# Designing a minibinder against a DUF6504 domain protein

A tryptophan on a β-strand is the landmark of this binding site, which it shares with histidines, tyrosines, a phenylalanine and several charged residues. The target is a DUF6504 domain-containing protein from unclassified Chloroflexota.

Target sequence: MKLFKSHKSVPSREPIRLLALHHGYFPRRFAWRGQNYAIDTVERAWTEVRSGGTVEGYRFRVRCAEGTFELLQEAASKRWYLIRGRAL

Starting 64-residue binder: QNNERRQPIDKALMKKLLRELGKKFPKKFSKKKIEKLIKKFEKNPDGFMKFYNKYRKEFDALLQ

Backbone model:
């Protein structure tokens, strides 16, 4: 999987390992590129849905000491990703 | 429309957490206050995230 591609504003997903969840929903710690990150603040949380209400995933904007990150959990796979770049 | 649309966080989870908060801390969060907060945040889900972050220690205590 490519980590990212500078192709204008197309967002990319980089796999991460979720190390801790609170309440089965809010990420608390994750590992990315060999480094562990503690989440100080979940600034925003939202559910991404298709037309008709089917949940595609859960997205979080989180603040760590290292900076702000956007994380995504895919609903079907339960896999976690770090989102890089902006949605068009 | 795009396949990726943003919706508020899961309202069922929000209600559950608020009710548990009221059970754990009834002096700070009466049952009446909790139900009022539920109605408020159903209308403005971003408000719940501010509330969650403000009372993070109390919500963390629910994990015990």
């Amino acid at each position: 999987m490519k980590l990212f591609k500078s192709h204008k504003s197309v967002p990319s997903r980089e796999p991460i390992r979720l190390l801790a969840l609170h309440h089965g929903y809010f990420p608390r710690r994750f590992a990315w590129r060999g480094q562990n990150y503690a989440i100080d603040t979940v600034e925003r949380a939202w559910t991404e849905v298709r037309s008709g209400g089917t949940v595609e995933g859960y997205r979080f904007r989180v603040r760590c000491a290292e900076g702000t990150f956007e994380l995504l959990q895919e609903a079907a796979s339960k896999r976690w990703y770090l989102i890089r770049g902006r949605a068009l | 429309q795009n396949n990726e649309r943003r919706q508020p966080i899961d309202k069922a989870l929000m209600k559950k957490l608020l009710r548990e908060l009221g059970k754990k801390f009834p002096k700070k969060f009466s049952k009446k206050k909790i139900e009022k907060l539920i109605k408020k945040f159903e209308k403005n889900p971003d408000g719940f995230m501010k509330f969650y972050n403000k009372y993070r220690k109390e919500f963390d205590a629910l994990l015990q």

The binder's short strand pairs with the backbone of target Thr47 and Val49, laying binder Arg6 against target Trp46. Its helices cover target His23, Tyr25, Phe26 and Val42. All structures and changes in binding described here are computer predictions, with no laboratory measurement behind them. Each mutant is made from the running best and compared with it.

## 1. Position 53

With asparagine 53 changed to arginine, the modelled interface deteriorates. The asparagine, in the third helix, rests on target Thr41 and hydrogen-bonds to the backbone of target Val42. Arginine may be too long for so close an approach, but the mutant cannot be placed reliably. The starting design stays.

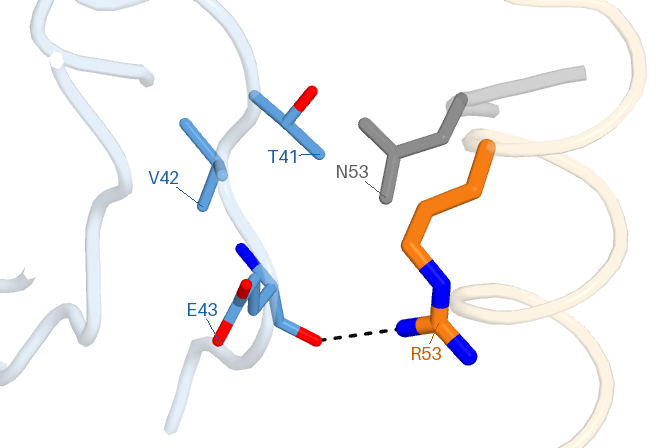
Asparagine 53 to arginine, with the old side chain gray, the new one orange, and target Thr41, Val42 and Glu43 blue. These views use one predicted model apiece and draw its polar contacts as dashes; the description keeps to bonds found in a majority of the models.

## 2. Position 4

Changing glutamate 4 to threonine improves the modelled interface. The glutamate, on the binder's strand, sits near the similarly charged target Glu48. Threonine instead lies against target Val49 and Glu56, while binder Arg6 gains salt bridges to target Glu48 and Glu70. Relief of charge repulsion is a likely explanation. This mutant becomes the running best.

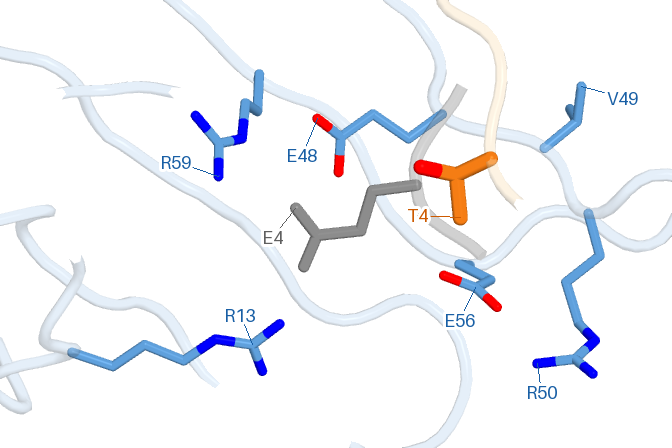
Glutamate 4 to threonine, near target Glu48, Val49, Arg50 and Glu56.

## 3. Position 5

Arginine 5 to lysine leaves the modelled interface about the same. Either residue bonds to target Val49 through the backbone, which probably explains the tolerance. Binder Arg6 loses its salt bridge to target Glu70 at no evident cost. The substitution is not kept.

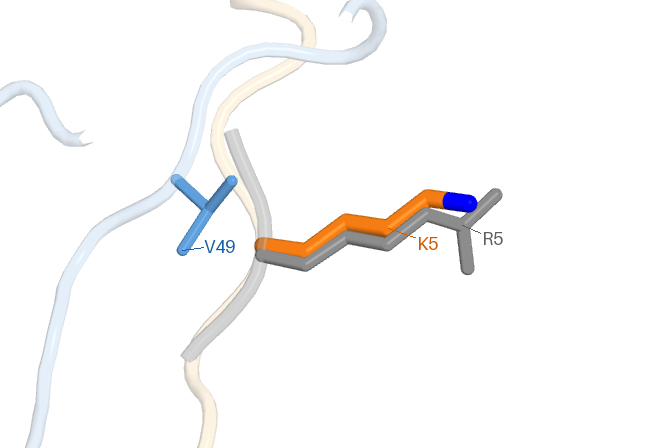
Arginine 5 to lysine, beside target Val49.

## 4. Positions 3, 4 and 6

This mutant combines asparagine 3 to phenylalanine, threonine 4 to leucine and arginine 6 to tryptophan, and the modelled interface deteriorates. Binder residue 3 switches its backbone bond from target Ser51 to Val49, and binder Arg5 and Gln7 lose their strand pairing. The new tryptophan meets target Arg44 and Trp46 but cannot form salt bridges. The strand appears to slip out of register, though no single substitution can be blamed. All are dropped.

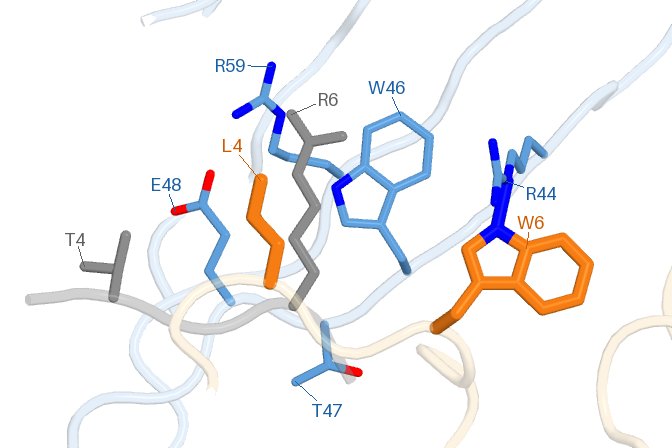
Arginine 6 to tryptophan and threonine 4 to leucine near target Arg44, Trp46 and Glu48, with the old binder overlaid on the new pose.

## 5. Positions 7, 48 and 53

Glutamine 7 to isoleucine, phenylalanine 48 to leucine and asparagine 53 to methionine together make the modelled interface deteriorate sharply. Beforehand, binder Gln7 pairs with target Thr47, binder Phe48 grazes target Phe26, and binder Asn53 bonds to target Val42. The mutant has no dependable placement and is discarded. Losing Asn53 is a plausible cause, given mutant 1, but is not isolated here.

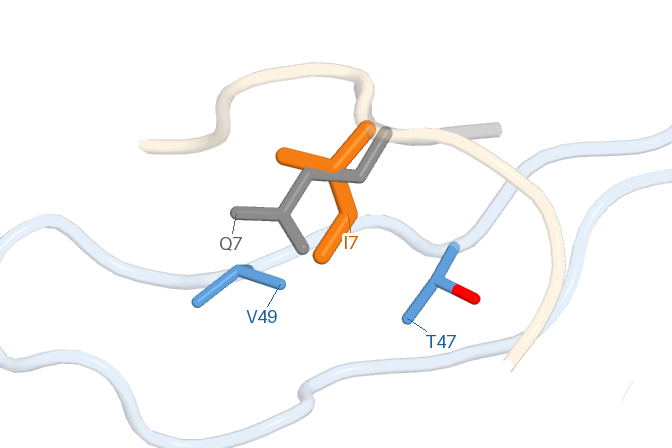
Glutamine 7 to isoleucine, with target Thr47 and Val49.

## 6. Position 9

The modelled interface changes with isoleucine 9 to methionine: it improves. Both side chains reach from the loop after the binder's strand to target Tyr25 and Phe26, so the contacts alone do not explain the gain. Flexible, unbranched methionine may fit the rings more comfortably. Met9 joins Thr4 in the running best.

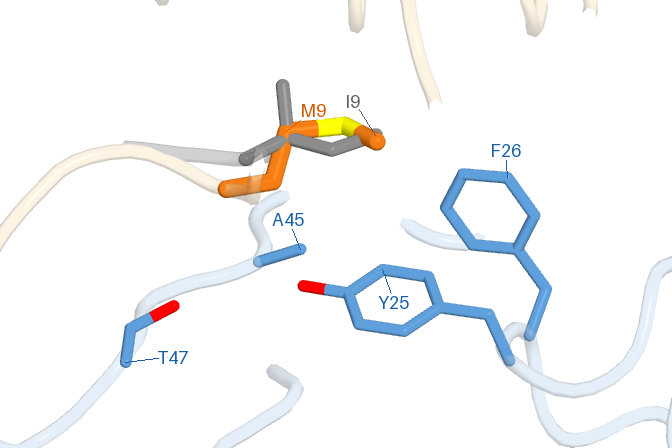
Isoleucine 9 to methionine, among target Tyr25, Phe26, Ala45 and Thr47.

## 7. Positions 9, 56 and 60

When methionine 9 to isoleucine accompanies arginine 56 to lysine and aspartate 60 to leucine, the modelled interface deteriorates greatly. In the binder's fourth helix, Lys56 keeps the bond to the backbone of target Asp40 but leaves target Arg28, and leucine touches target His22 without aspartate's hydrogen bond. Binder Arg6 also loses its salt bridge to target Glu48. Undoing Met9 probably contributes, and the running best stands.

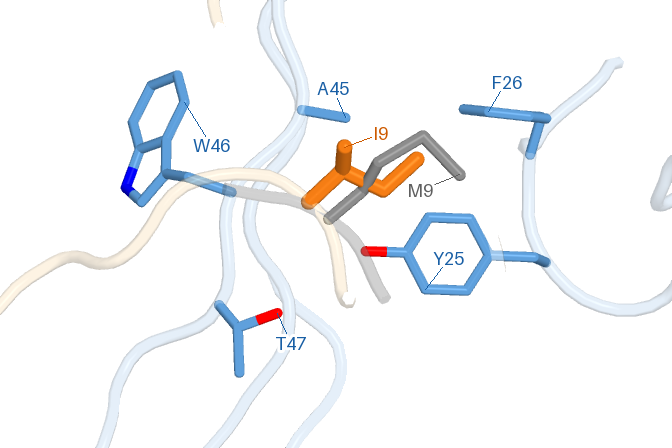
Methionine 9 to isoleucine, near target Tyr25, Phe26 and Trp46.

## 8. Positions 13, 17 and 60

Leucine 13 to methionine, leucine 17 to valine and aspartate 60 to glutamate bring a large deterioration in the modelled interface. In the binder's first helix, Met13 still meets target Tyr25, but the shorter Val17 no longer reaches target His23. Binder Glu60 gains a salt bridge to target Arg28. The lost packing may outweigh that gain, although the effects cannot be separated. None is retained.

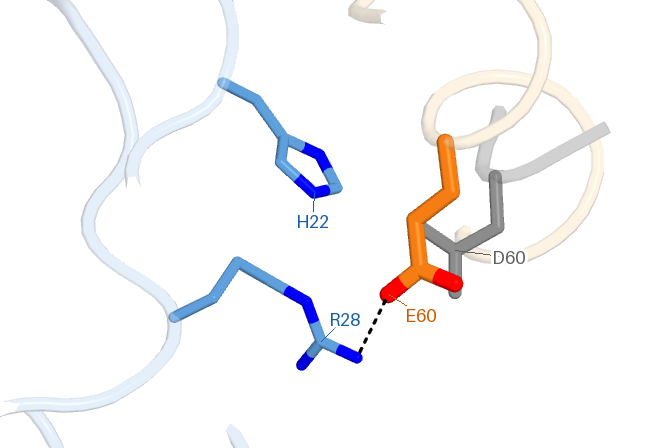
Aspartate 60 to glutamate, with target His22 and Arg28.

## 9. Position 7

After glutamine 7 to arginine, the modelled interface is essentially unchanged. Arginine preserves the backbone bond to target Thr47 and the contact with target Val49, suggesting that its long stem serves as well as glutamine's. The running best keeps Gln7.

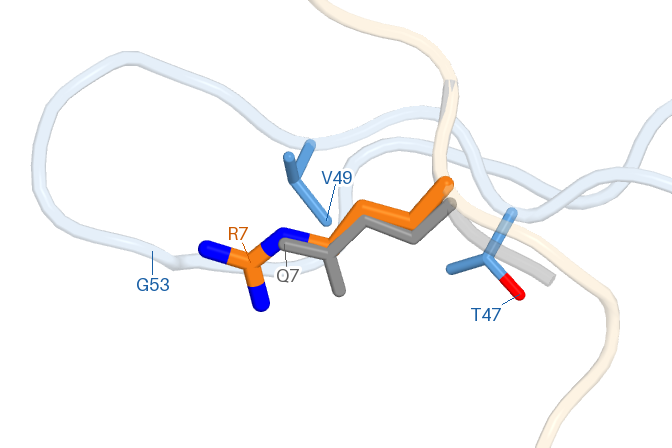
Glutamine 7 to arginine, near target Thr47, Val49 and Gly53.

## 10. Positions 5, 9 and 17

Here arginine 5 to tyrosine comes with methionine 9 to tryptophan and leucine 17 to methionine, and the modelled interface deteriorates markedly. Binder Tyr5 leans on target Trp46, giving up the backbone bond to target Val49. Binder Trp9 only brushes target Tyr25 and Thr47, while binder Met17 reaches target His23 and Phe26. Disturbed pairing and excess bulk at position 9 are both possible causes. The mutant is set aside.

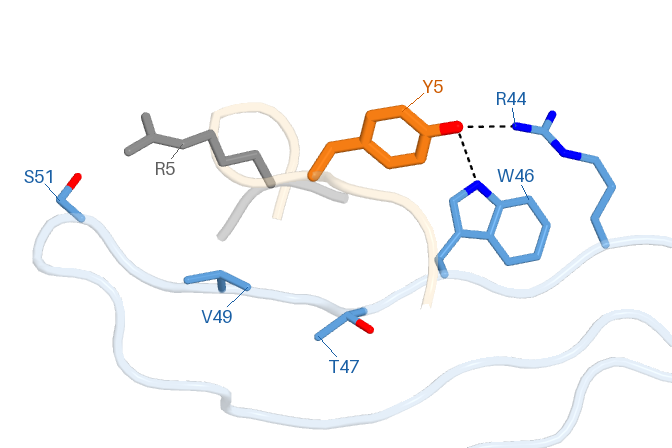
Arginine 5 to tyrosine, near target Trp46, Thr47 and Val49.

## 11. Position 63

Leucine 63 to glutamate makes little difference to the modelled interface. Near the binder's C-terminus, glutamate maintains leucine's contacts with target His22 and His23 and adds hydrogen bonds to the latter's side chain and backbone. The cost of taking a charge out of water may offset those bonds. Leu63 stays.

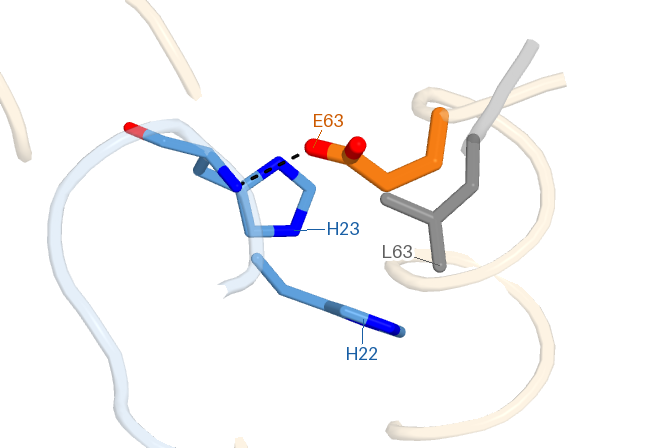
Leucine 63 to glutamate, beside target His22 and His23.

## 12. Positions 5, 56 and 63

With arginine 5 to asparagine, arginine 56 to leucine and leucine 63 to glutamate, the modelled interface deteriorates steeply. Binder Asn5 remains paired with target Val49, but binder Asn3 loses its backbone bond to target Ser51. Binder Leu56 lacks arginine's contact with target Arg28 and its bond to target Asp40. Since the glutamate is tolerated alone, suspicion falls on the other substitutions or the combination. Nothing carries forward.

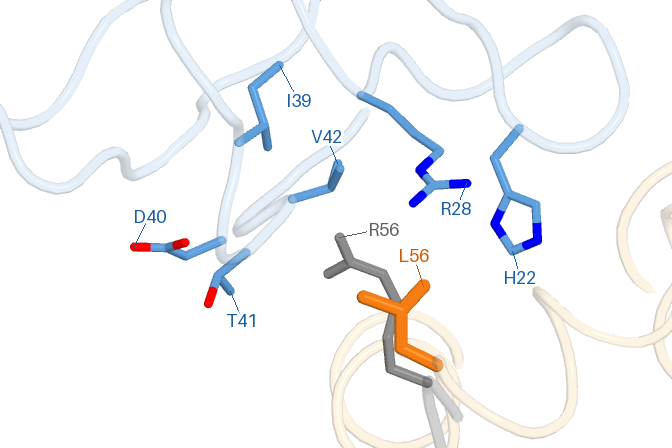
Arginine 56 to leucine, near target His22, Arg28 and Asp40.

## 13. Position 13

Changing leucine 13 to phenylalanine causes the modelled interface to deteriorate severely. Leucine touches target Tyr25, whereas the ring spans target His23, Tyr25 and Phe26. Elsewhere, binder Tyr52 gains a hydrogen bond to target His22, and binder Arg6 loses its salt bridge to target Glu48. The larger side chain may shift the binder, but the contacts give no clear explanation. The running best is unchanged.

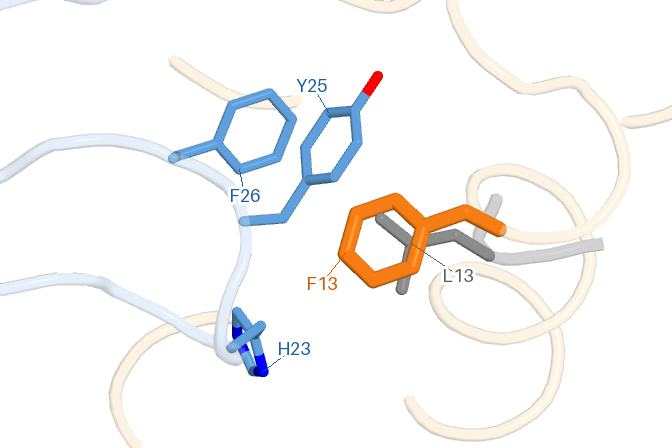
Leucine 13 to phenylalanine, with target His23, Tyr25 and Phe26.

## 14. Positions 10, 13 and 56

Aspartate 10 to proline, leucine 13 to phenylalanine and arginine 56 to alanine improve the modelled interface greatly. Where the aspartate in the binder's loop only skims target Thr47, proline sits against target Tyr25 and Tyr58. Binder Phe13 again spans target His23, Tyr25 and Phe26. Binder Ala56 makes no lasting contact, giving up a hydrogen bond but removing a positive charge near target Arg28.

Phenylalanine alone does poorly, so context evidently matters: proline may shape the loop to accommodate the ring, or alanine may let the helices settle. The salt bridge to target Glu48 is lost here too, so its loss is unlikely to explain mutant 13 by itself. All three substitutions enter the running best.

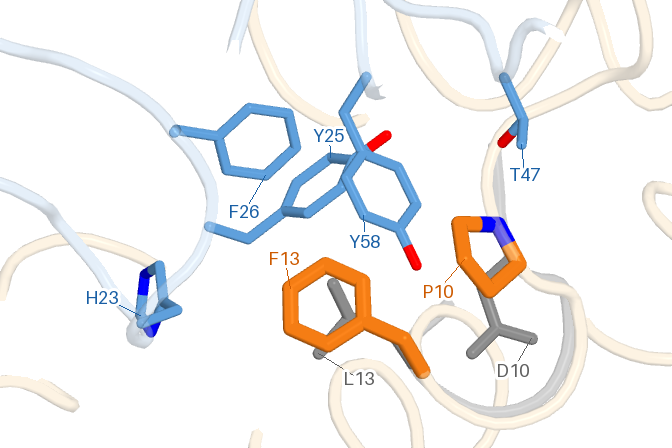
Leucine 13 to phenylalanine and aspartate 10 to proline, near target His23, Tyr25, Phe26 and Tyr58.

## 15. Position 4

On changing threonine 4 to arginine, the modelled interface holds steady. Threonine by now only lightly touches target Val49, Arg50 and Glu56. Arginine forms a salt bridge with that glutamate, perhaps too exposed to water to add much. Thr4 remains.

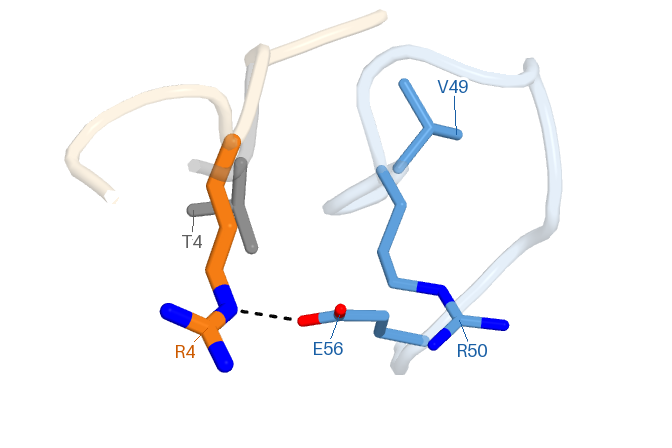
Threonine 4 to arginine, with target Val49, Arg50 and Glu56.

## 16. Positions 11, 56 and 63

Lysine 11 to isoleucine, alanine 56 to lysine and leucine 63 to glutamate leave the modelled interface much as it is. Binder position 11 has no persistent target contact either way. Binder Lys56 and Glu63 hydrogen-bond to target His22, and the glutamate also bonds to the backbone of target His23. The added polar contacts bring no apparent net benefit, and the set is not adopted.

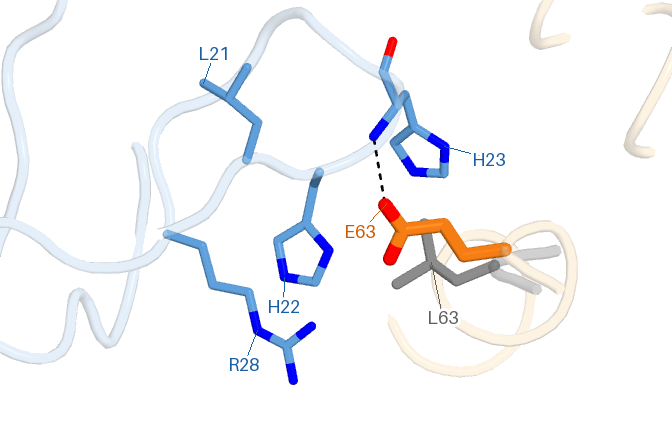
Leucine 63 to glutamate, near target Leu21, His22, His23 and Arg28.

## 17. Position 7

Glutamine 7 to arginine, made in the current running best, has no appreciable effect on the modelled interface. Pairing with target Thr47 and packing against target Val49 persist, as in mutant 9, so the side chain's tip seems to matter little. Gln7 is retained.

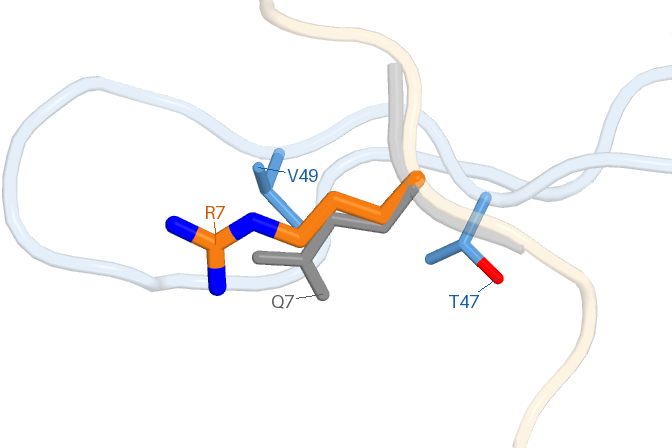
Glutamine 7 to arginine, beside target Thr47 and Val49.

## The resulting design

Mutant 14 is the best overall, with a confidently predicted interface that is greatly improved over the start. It carries glutamate 4 to threonine, isoleucine 9 to methionine, aspartate 10 to proline, leucine 13 to phenylalanine and arginine 56 to alanine.

Final sequence: QNNTRRQPMPKAFMKKLLRELGKKFPKKFSKKKIEKLIKKFEKNPDGFMKFYNKYAKEFDALLQ

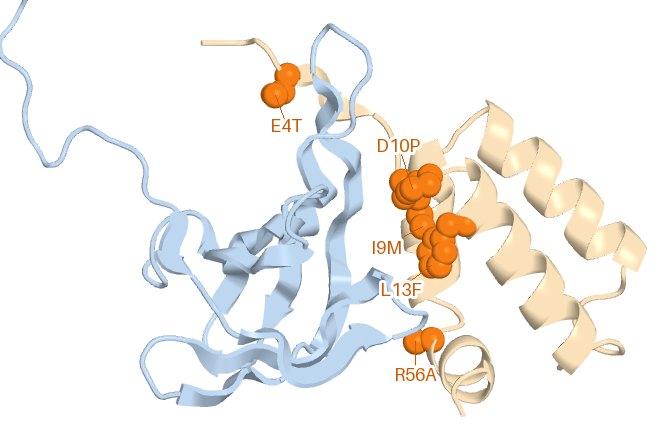
The final complex, with the target pale blue, the binder pale orange and side chains that differ from the start as orange spheres.

## What this target wants

The predictions favor a binder strand whose positions 5 and 7 pair with the backbone of target Val49 and Thr47, with binder Arg6 lying on target Trp46. Long polar side chains suit it: arginine or lysine at 5, and glutamine or arginine at 7. Position 4 accepts threonine or arginine, while glutamate is disfavored.

They also favor nonpolar cover for target His23, Tyr25 and Phe26, supplied by binder Met9, Pro10, Phe13, Leu17, Met49, Tyr52 and Leu62. Phe13 succeeds only in the company of Pro10 and Ala56. Binder Asn53, which bonds to the backbone of target Val42, appears worth preserving, while position 63 takes leucine or glutamate.

Arginine at 53 and phenylalanine at 13 on its own are best avoided. Aromatic residues in the binder's strand, tryptophan at 9 and valine at 17 are also suspect, though seen only in combinations. Extra salt bridges or hydrogen bonds at positions 4 and 63 do not by themselves strengthen predicted binding.